# Substitutions in a nanobody against a DUF1858 domain-containing protein

The target was a DUF1858 domain-containing protein, possibly one domain of it. The site comprised largely helical surface, with both nonpolar and polar side chains, and loop segments including the N-terminus.

Target sequence: MTVYYTIMGYFPVLRRKMDAEFKRVGFKNIKEKRWFLNKVLGKAPYLSNMSIMEMERVISELQKYNNVSEIE

Starting nanobody (VHH): EVQLVESGGGVVQPGRSLRLSCAASGFTISDYVVHWVRQAPGKGLEWIGNIFLGGGTLYNPSLKSLVTISRDDSTNTLYLQMNSLRAEDTAIYYCARVGDDGNGFDYWGKGTLVTVSS

Predicted starting complex, target first:
């Protein structure tokens, strides 16, 4: 059963978390970030247009790494 | 069948702590981002925080010092620890799973009521 629910202030906090995780792992530019988006999502949406689900998946994947050199 | 069942609510005195549980069945809790949200009487839903697949957490900045979310994968259970409870924390507390299809929760429980009262 699916219950539809809209965001209550979550989006800006989630956006900041994703940005912080990219920085923590060592992504230096948009080209590297978009490569990673494509690896995780199968597409590289513009960062400003990412859905909540997309950002959550990307954050969950970033959390597996301490450094960008660990990513194959 | 996917289910989320909240428990641990009740009447507590201000200043006390309370731990809520969210038992998941029909799915592995570590495969989804799961959230805690609450609704105070006469108010809209307020997001409390979540836990990501790998165990990292994210909190509403206004509640960050007061709450902790954790997960026990062996019992498929999510927890919300609340400290220094105040009357404004009186609410129904829900856990909810984000669905595969965008910006909404696809499953959540009936909630557990927390009443903070002297």
């Amino acid at each position: 059963m699916t219950v539809y629910y809209t965001i209550m202030g979550y989006f800006p906090v989630l956006r900041r978390k994703m940005d912080a995780e990219f920085k923590r792992v060592g992504f230096k530019n948009i080209k590297e970030k978009r490569w990673f988006l494509n690896k995780v999502l199968g597409k590289a949406p513009y960062l400003s247009n990412m859905s909540i689900m997309e950002m959550e998946r990307v954050i969950s994947e970033l959390q597996k790494y301490n450094n960008v050199s660990e990513i194959e | 069948e996917v289910q989320l069942v909240e428990s641990g609510g009740g009447v507590v005195q201000p200043g006390r702590s309370l731990r809520l549980s969210c038992a998941a069945s029909g799915f592995t809790i570590s495969d989804y981002v799961v959230h805690w949200v609450r609704q105070a009487p006469g108010k809209g839903l307020e997001w409390i925080g979540n836990i990501f697949l790998g165990g990292g957490t994210l909190y509403n900045p206004s509640l960050k010092s007061l709450v902790t979310i954790s997960r026990d994968d062996s019992t498929n259970t999510l927890y919300l620890q609340m400290n220094s409870l105040r009357a404004e924390d009186t609410a129904i507390y829900y856990c909810a799973r984000v669905g595969d299809d965008g910006n909404g929760f696809d499953y959540w429980g009936k909630g557990t009521l927390v009443t903070v009262s002297s």

All structures and changes in binding described here were computational predictions, with nothing measured experimentally. Numbering runs sequentially along each chain rather than following an antibody scheme. Each round altered the best binder so far, called the incumbent.

## Round 1: valine in place of His35, glutamine in place of Gly56

The starting nanobody had no reliable placement on the target, so His35 in CDR1 and Gly56 in CDR2 had no assignable partners. The pair of substitutions scored below the start. The variant was also unplaced, leaving no contacts to explain why.

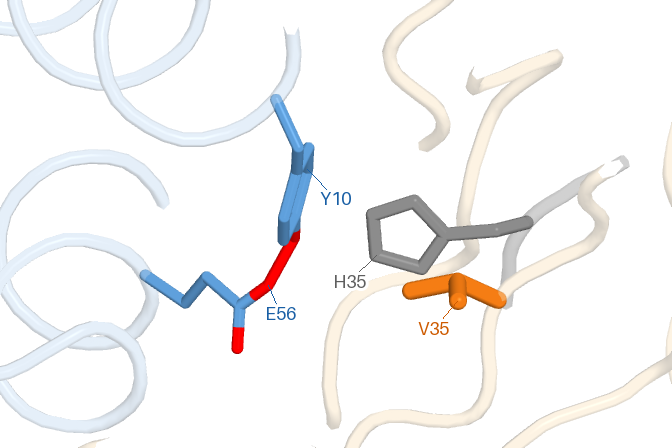
Valine (orange) in place of His35 (gray), with target Tyr10 and Glu56 (blue). Throughout, dashed lines are the polar contacts of just the one model drawn; only those that persist from model to model count as bonds in the text.

## Round 2: glutamate in place of Asp106

Asp106, in CDR3, likewise had no defined contacts. Glutamate scored far above the start and was carried forward. The nanobody now docked convincingly, with Glu106 against target Thr2. An extra methylene gave the same charge more reach, which may have helped, though one contact hardly explained so large a gain.

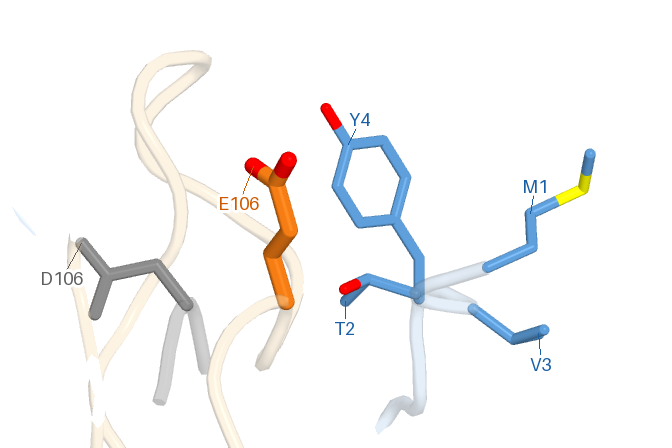
Glutamate in place of Asp106, with target Met1, Thr2, Val3 and Tyr4.

## Round 3: proline in place of Thr57

Thr57, in CDR2, made no lasting contact with the target. Proline scored above the incumbent and was kept, although it found no steady partner either. Binder Phe105 gained packing with target Met8, while contacts from binder Trp47, Asn50 and Val98 to target Ile7, Tyr10 and Met53, respectively, disappeared. Proline restricts the backbone, so the benefit may have come indirectly, through loop shape.

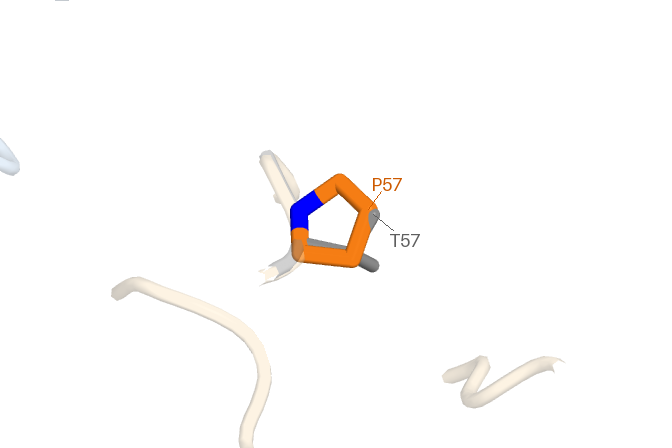
Proline in place of Thr57, with no target residue near enough to draw.

## Round 4: histidine in place of Phe52

Phe52, in CDR2, nestled among target Leu14, Lys17, Glu56, Ile59, Ser60 and Gln63. Histidine scored far below the incumbent, and the complex lost its defined arrangement. A smaller, more polar ring was probably a poor match for the leucine, isoleucine and side-chain stems lining this pocket.

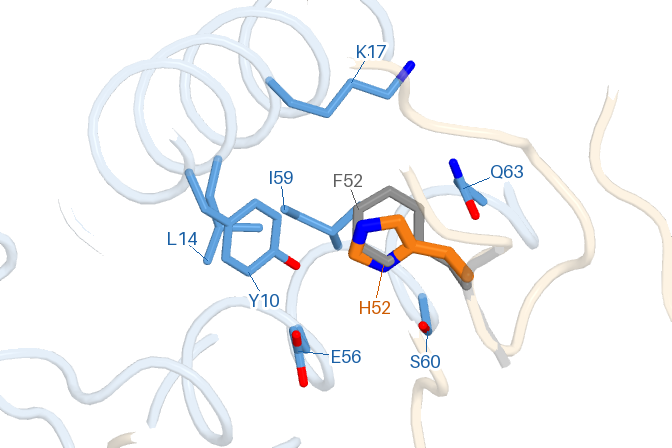
Histidine in place of Phe52, with target Leu14, Lys17, Ile59 and Gln63.

## Round 5: aspartate in place of Tyr32, valine in place of Phe105

Tyr32 in CDR1 leaned on target Met53, and Phe105 in CDR3 on target Met8 and Tyr10. Together, the substitutions scored far below the incumbent. Asp32 had no stable partner, Val105 only grazed the target's N-terminus, and binder His35 lost its hydrogen bond to target Glu56. Reduced aromatic packing was a plausible cause, but neither substitution was tested alone.

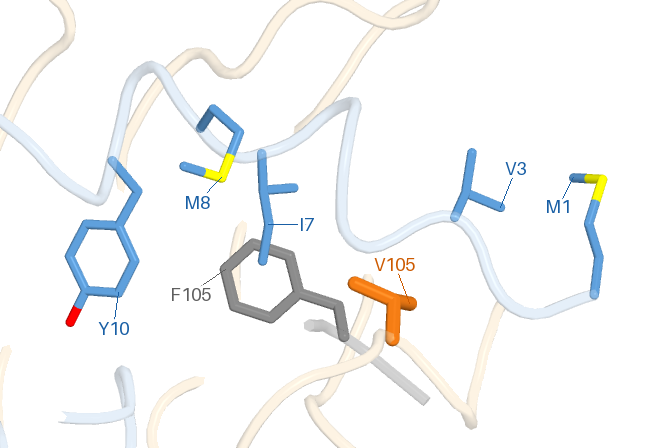
Valine in place of Phe105, with target Met1, Val3, Met8 and Tyr10.

## Round 6: isoleucine in place of Leu53

Leu53, in CDR2, rested against target Ser60 and hydrogen-bonded to it through the binder backbone. Its isomer scored below the incumbent, although both interactions survived. Elsewhere, binder Tyr32 left target Met53, while contacts formed with target Tyr5 and Ile52. This mixture gave no clear explanation; branching nearer the backbone may have suited the loop less well.

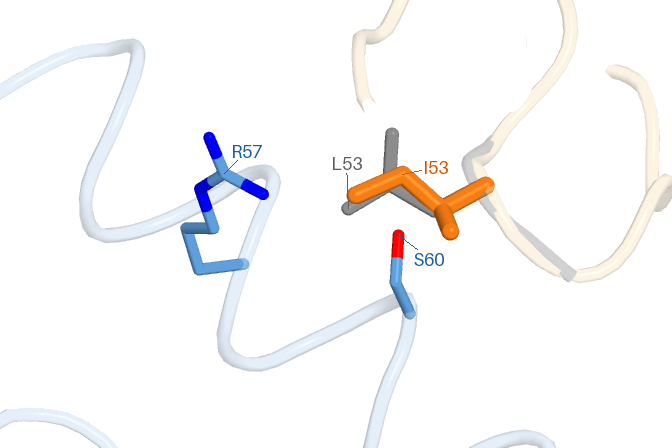
Isoleucine in place of Leu53, with target Arg57 and Ser60.

## Round 7: valine in place of Leu53, leucine in place of Gly102

While Leu53 held target Ser60, Gly102 in CDR3 shared a backbone-to-backbone hydrogen bond with target Ile52. This variant scored far below the incumbent. Both positions lost their hydrogen bonds, leaving Val53 brushing target Ser60 and Leu102 brushing target Met53. Either valine's branching or leucine's bulk could have hindered close backbone approach.

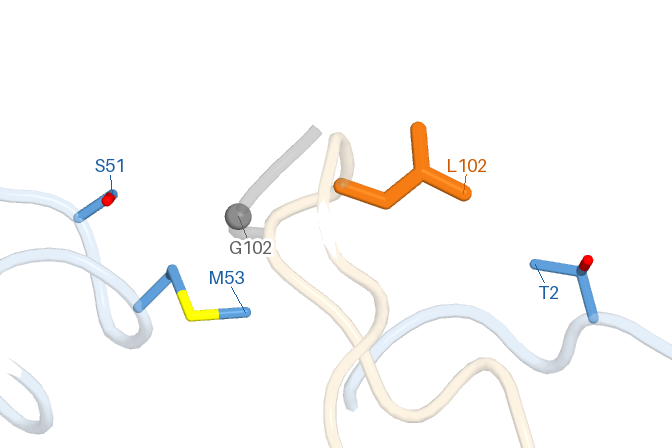
Leucine in place of Gly102, with target Thr2, Ser51 and Met53.

## Round 8: tryptophan in place of Phe52

Phe52 bridged the target helices bearing Leu14 and Ile59. With tryptophan, the design scored far below the incumbent and no longer docked reliably. Aromatic character was apparently insufficient, perhaps because the double ring was too large for the pocket.

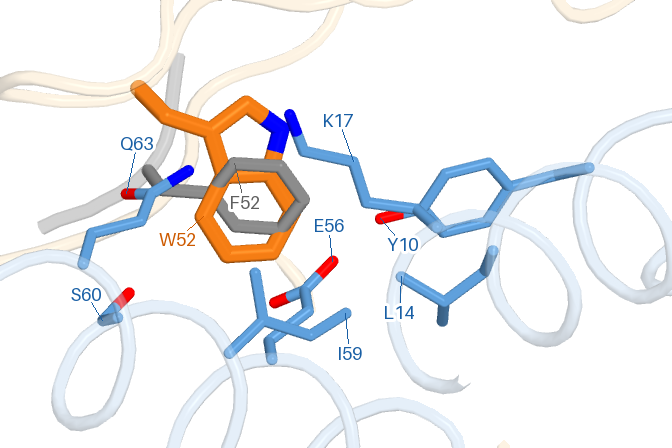
Tryptophan in place of Phe52, with target Leu14, Lys17, Glu56 and Ile59.

## Round 9: arginine in place of Tyr59

Tyr59, in CDR2, only skimmed target Val13. Arginine scored about level with the incumbent and was not adopted. It kept that glancing contact, while binder Val98 reached target Met53 and binder Asn103 hydrogen-bonded to the backbone of target Ile52. The position seemed peripheral enough to tolerate a charge.

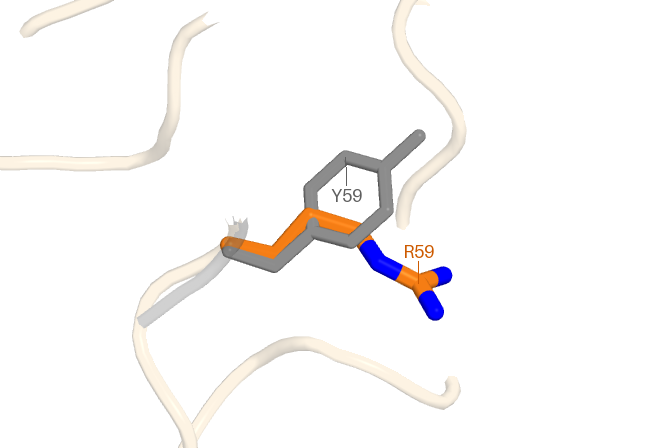
Arginine in place of Tyr59, with no target residue within drawing range.

## Round 10: arginine in place of Val33, tryptophan in place of Phe105

Val33 in CDR1 lay against target Glu56, and Phe105 against target Met8 and Tyr10. The combination scored far below the incumbent, and no dependable complex emerged. Although arginine can pair with glutamate, both substitutions added bulk within the interface, and either might have crowded it.

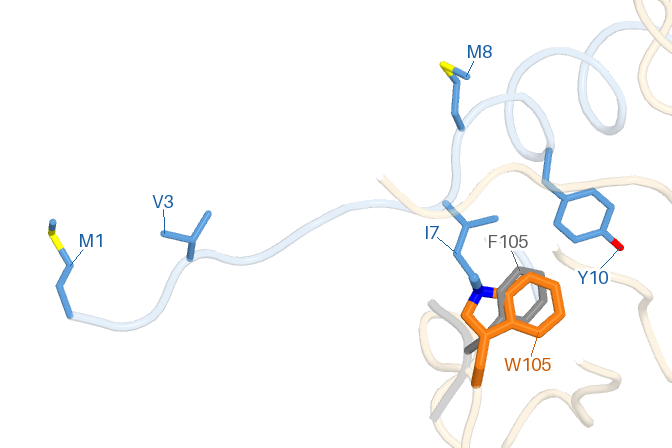
Tryptophan in place of Phe105, with target Val3, Ile7, Met8 and Tyr10.

## Round 11: phenylalanine in place of Tyr32

Tyr32 touched target Met53. Removing its hydroxyl gave a design that scored about even with the incumbent, which stayed. Phe32 still met that methionine, now joined by binder Val98, suggesting that the hydroxyl contributed little.

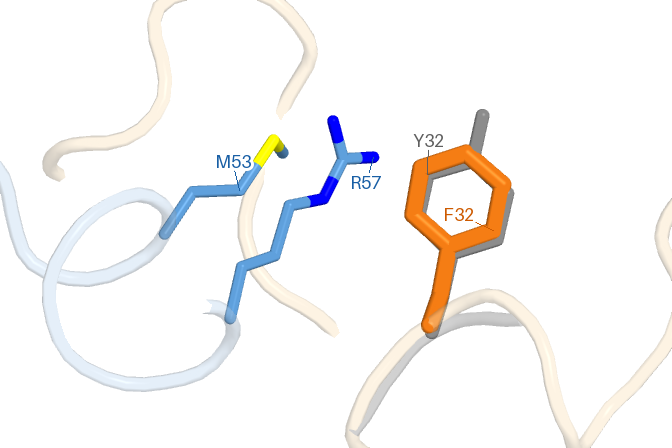
Phenylalanine in place of Tyr32, with target Met53 and Arg57.

## Round 12: tryptophan in place of Tyr32, isoleucine in place of Phe52

Tyr32 sat beside target Met53, and Phe52 occupied the helical pocket. The pair scored far below the incumbent. Trp32 made no persistent contact, Ile52 of the binder retained only target Ile59, and binder Val33 and His35 disengaged from target Glu56. An underfilled pocket was a reasonable suspect, though tryptophan may have contributed.

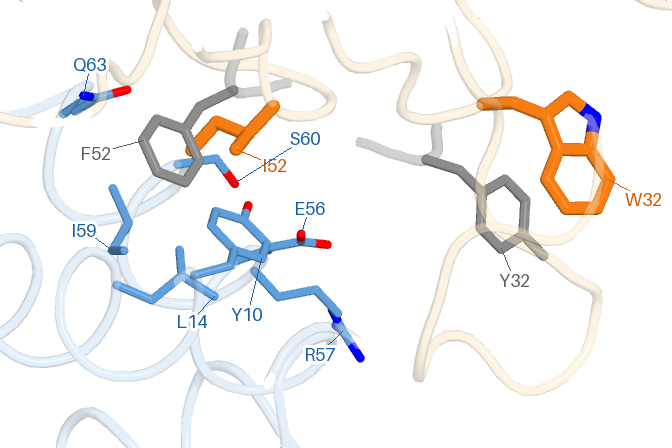
Isoleucine in place of Phe52 and tryptophan in place of Tyr32, with target Leu14, Glu56, Arg57 and Ile59.

## Round 13: aspartate in place of Leu58

Leu58, in CDR2, covered target Val13 and Lys17. Aspartate scored far below the incumbent, and the nanobody's placement became uncertain. Despite the nearby positive charge, this patch probably needed nonpolar packing against the valine and the lysine's hydrocarbon stem.

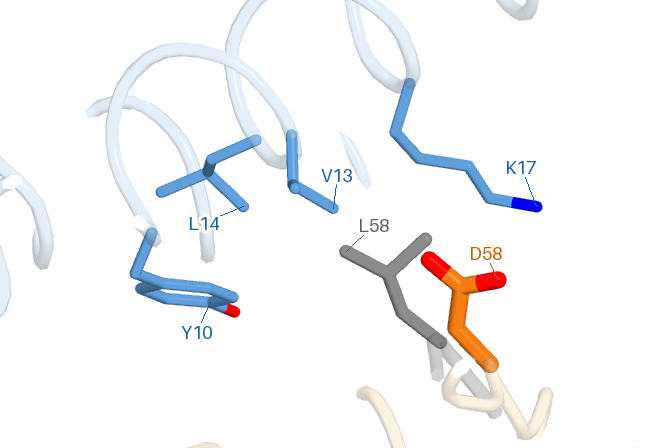
Aspartate in place of Leu58, with target Tyr10, Val13, Leu14 and Lys17.

## Round 14: histidine in place of Tyr32, threonine in place of Gly104

Tyr32 contacted target Met53, while Gly104 in CDR3 scarcely reached target Thr2, Val3 and Ile52. The variant scored above the incumbent, and both substitutions were kept. His32 had no steady partner, but Thr104 settled against target Thr2 and Tyr4, and binder Asn103 hydrogen-bonded to the backbone of target Ile52. Threonine may have filled spare room, although its contribution was not isolated.

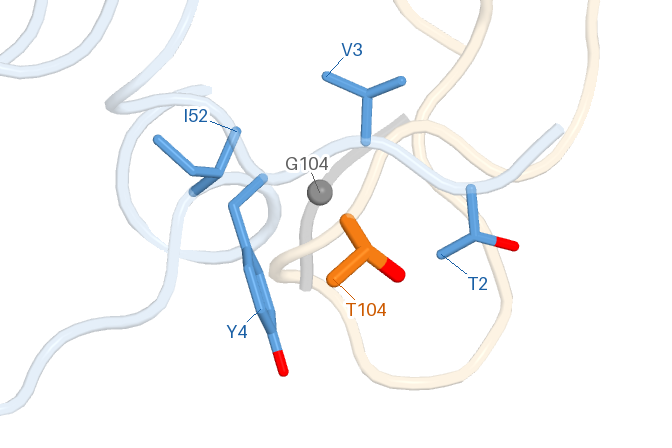
Threonine in place of Gly104, with target Thr2, Val3, Tyr4 and Ile52.

## Round 15: valine in place of Phe52

In the new incumbent, Phe52 still spanned the pocket from target Leu14 to Gln63. Valine scored far below that design and held only target Ile59. Binder Leu58 gained packing with target Leu14, but binder Leu53 and Thr104 lost theirs with target Ser60 and Tyr4. Valine was probably too short to replace the ring.

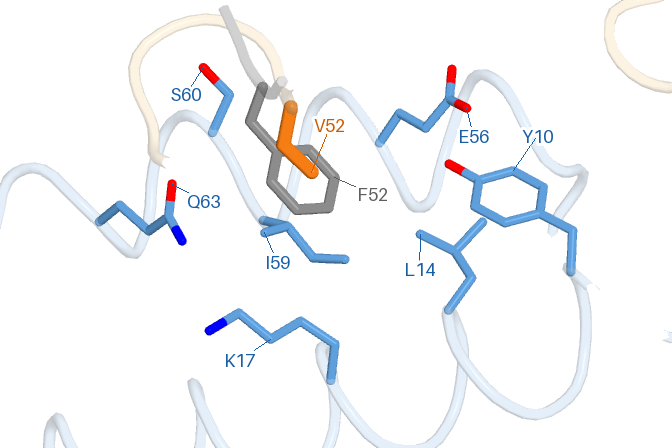
Valine in place of Phe52, with target Leu14, Lys17, Ile59 and Ser60.

## Round 16: tryptophan in place of Gly102

Gly102 now hydrogen-bonded through its backbone to the backbones of target Ile52 and Met53. Tryptophan scored far below the incumbent. It lay against that methionine but lost the hydrogen bonds, and binder Phe105 left target Tyr10. As may have happened with leucine, a bulky side chain likely held the backbones apart.

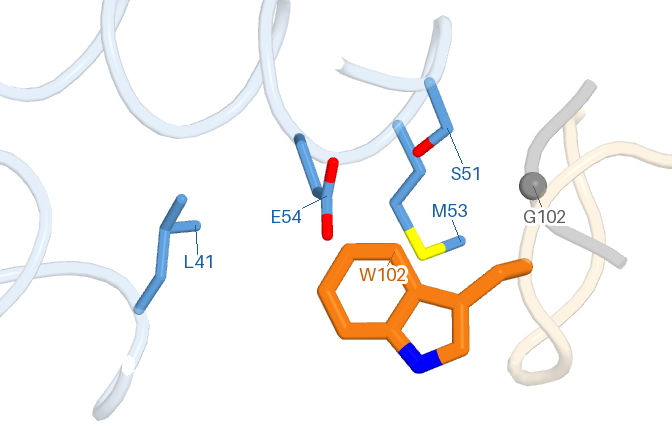
Tryptophan in place of Gly102, with target Leu41, Ser51, Met53 and Glu54.

## The resulting design

The best design came from round 14. It carried histidine in place of Tyr32, proline in place of Thr57, threonine in place of Gly104 and glutamate in place of Asp106. It scored far above the start, with a confidently predicted interface.

Final sequence: EVQLVESGGGVVQPGRSLRLSCAASGFTISDHVVHWVRQAPGKGLEWIGNIFLGGGPLYNPSLKSLVTISRDDSTNTLYLQMNSLRAEDTAIYYCARVGDDGNTFEYWGKGTLVTVSS

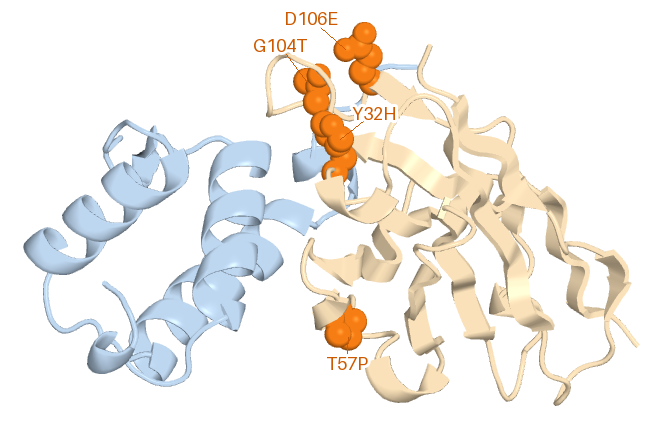
The final complex, with the target pale blue, the binder pale orange and side chains differing from the start as orange spheres.

## What this target wanted from a binder

In CDR2, the predictions favored phenylalanine at 52, apparently for its flat, nonpolar fit between the target helices. They also favored leucine at 58 over target Val13 and Lys17, and leucine at 53 beside target Ser60.

In CDR3, they favored glycine at 102 for backbone pairing with target Ile52 and Met53. The best design also retained binder Phe105 against target Tyr5, Met8 and Tyr10, and binder Val33 and His35 against target Glu56, though these were altered only in pairs. Its nonpolar framework residues Val37, Leu45, Trp47 and Trp108 gathered around target Met8 but were never varied.

Beyond that core, the predictions favored binder Pro57, Glu106 and the His32 and Thr104 pair, although only Thr104 among them made a steady contact in the final complex. Binder position 59 tolerated arginine. The predictions argued against changing the size or polarity of Phe52, putting an acidic residue at 58, branching near the backbone at 53, or adding bulk at 102.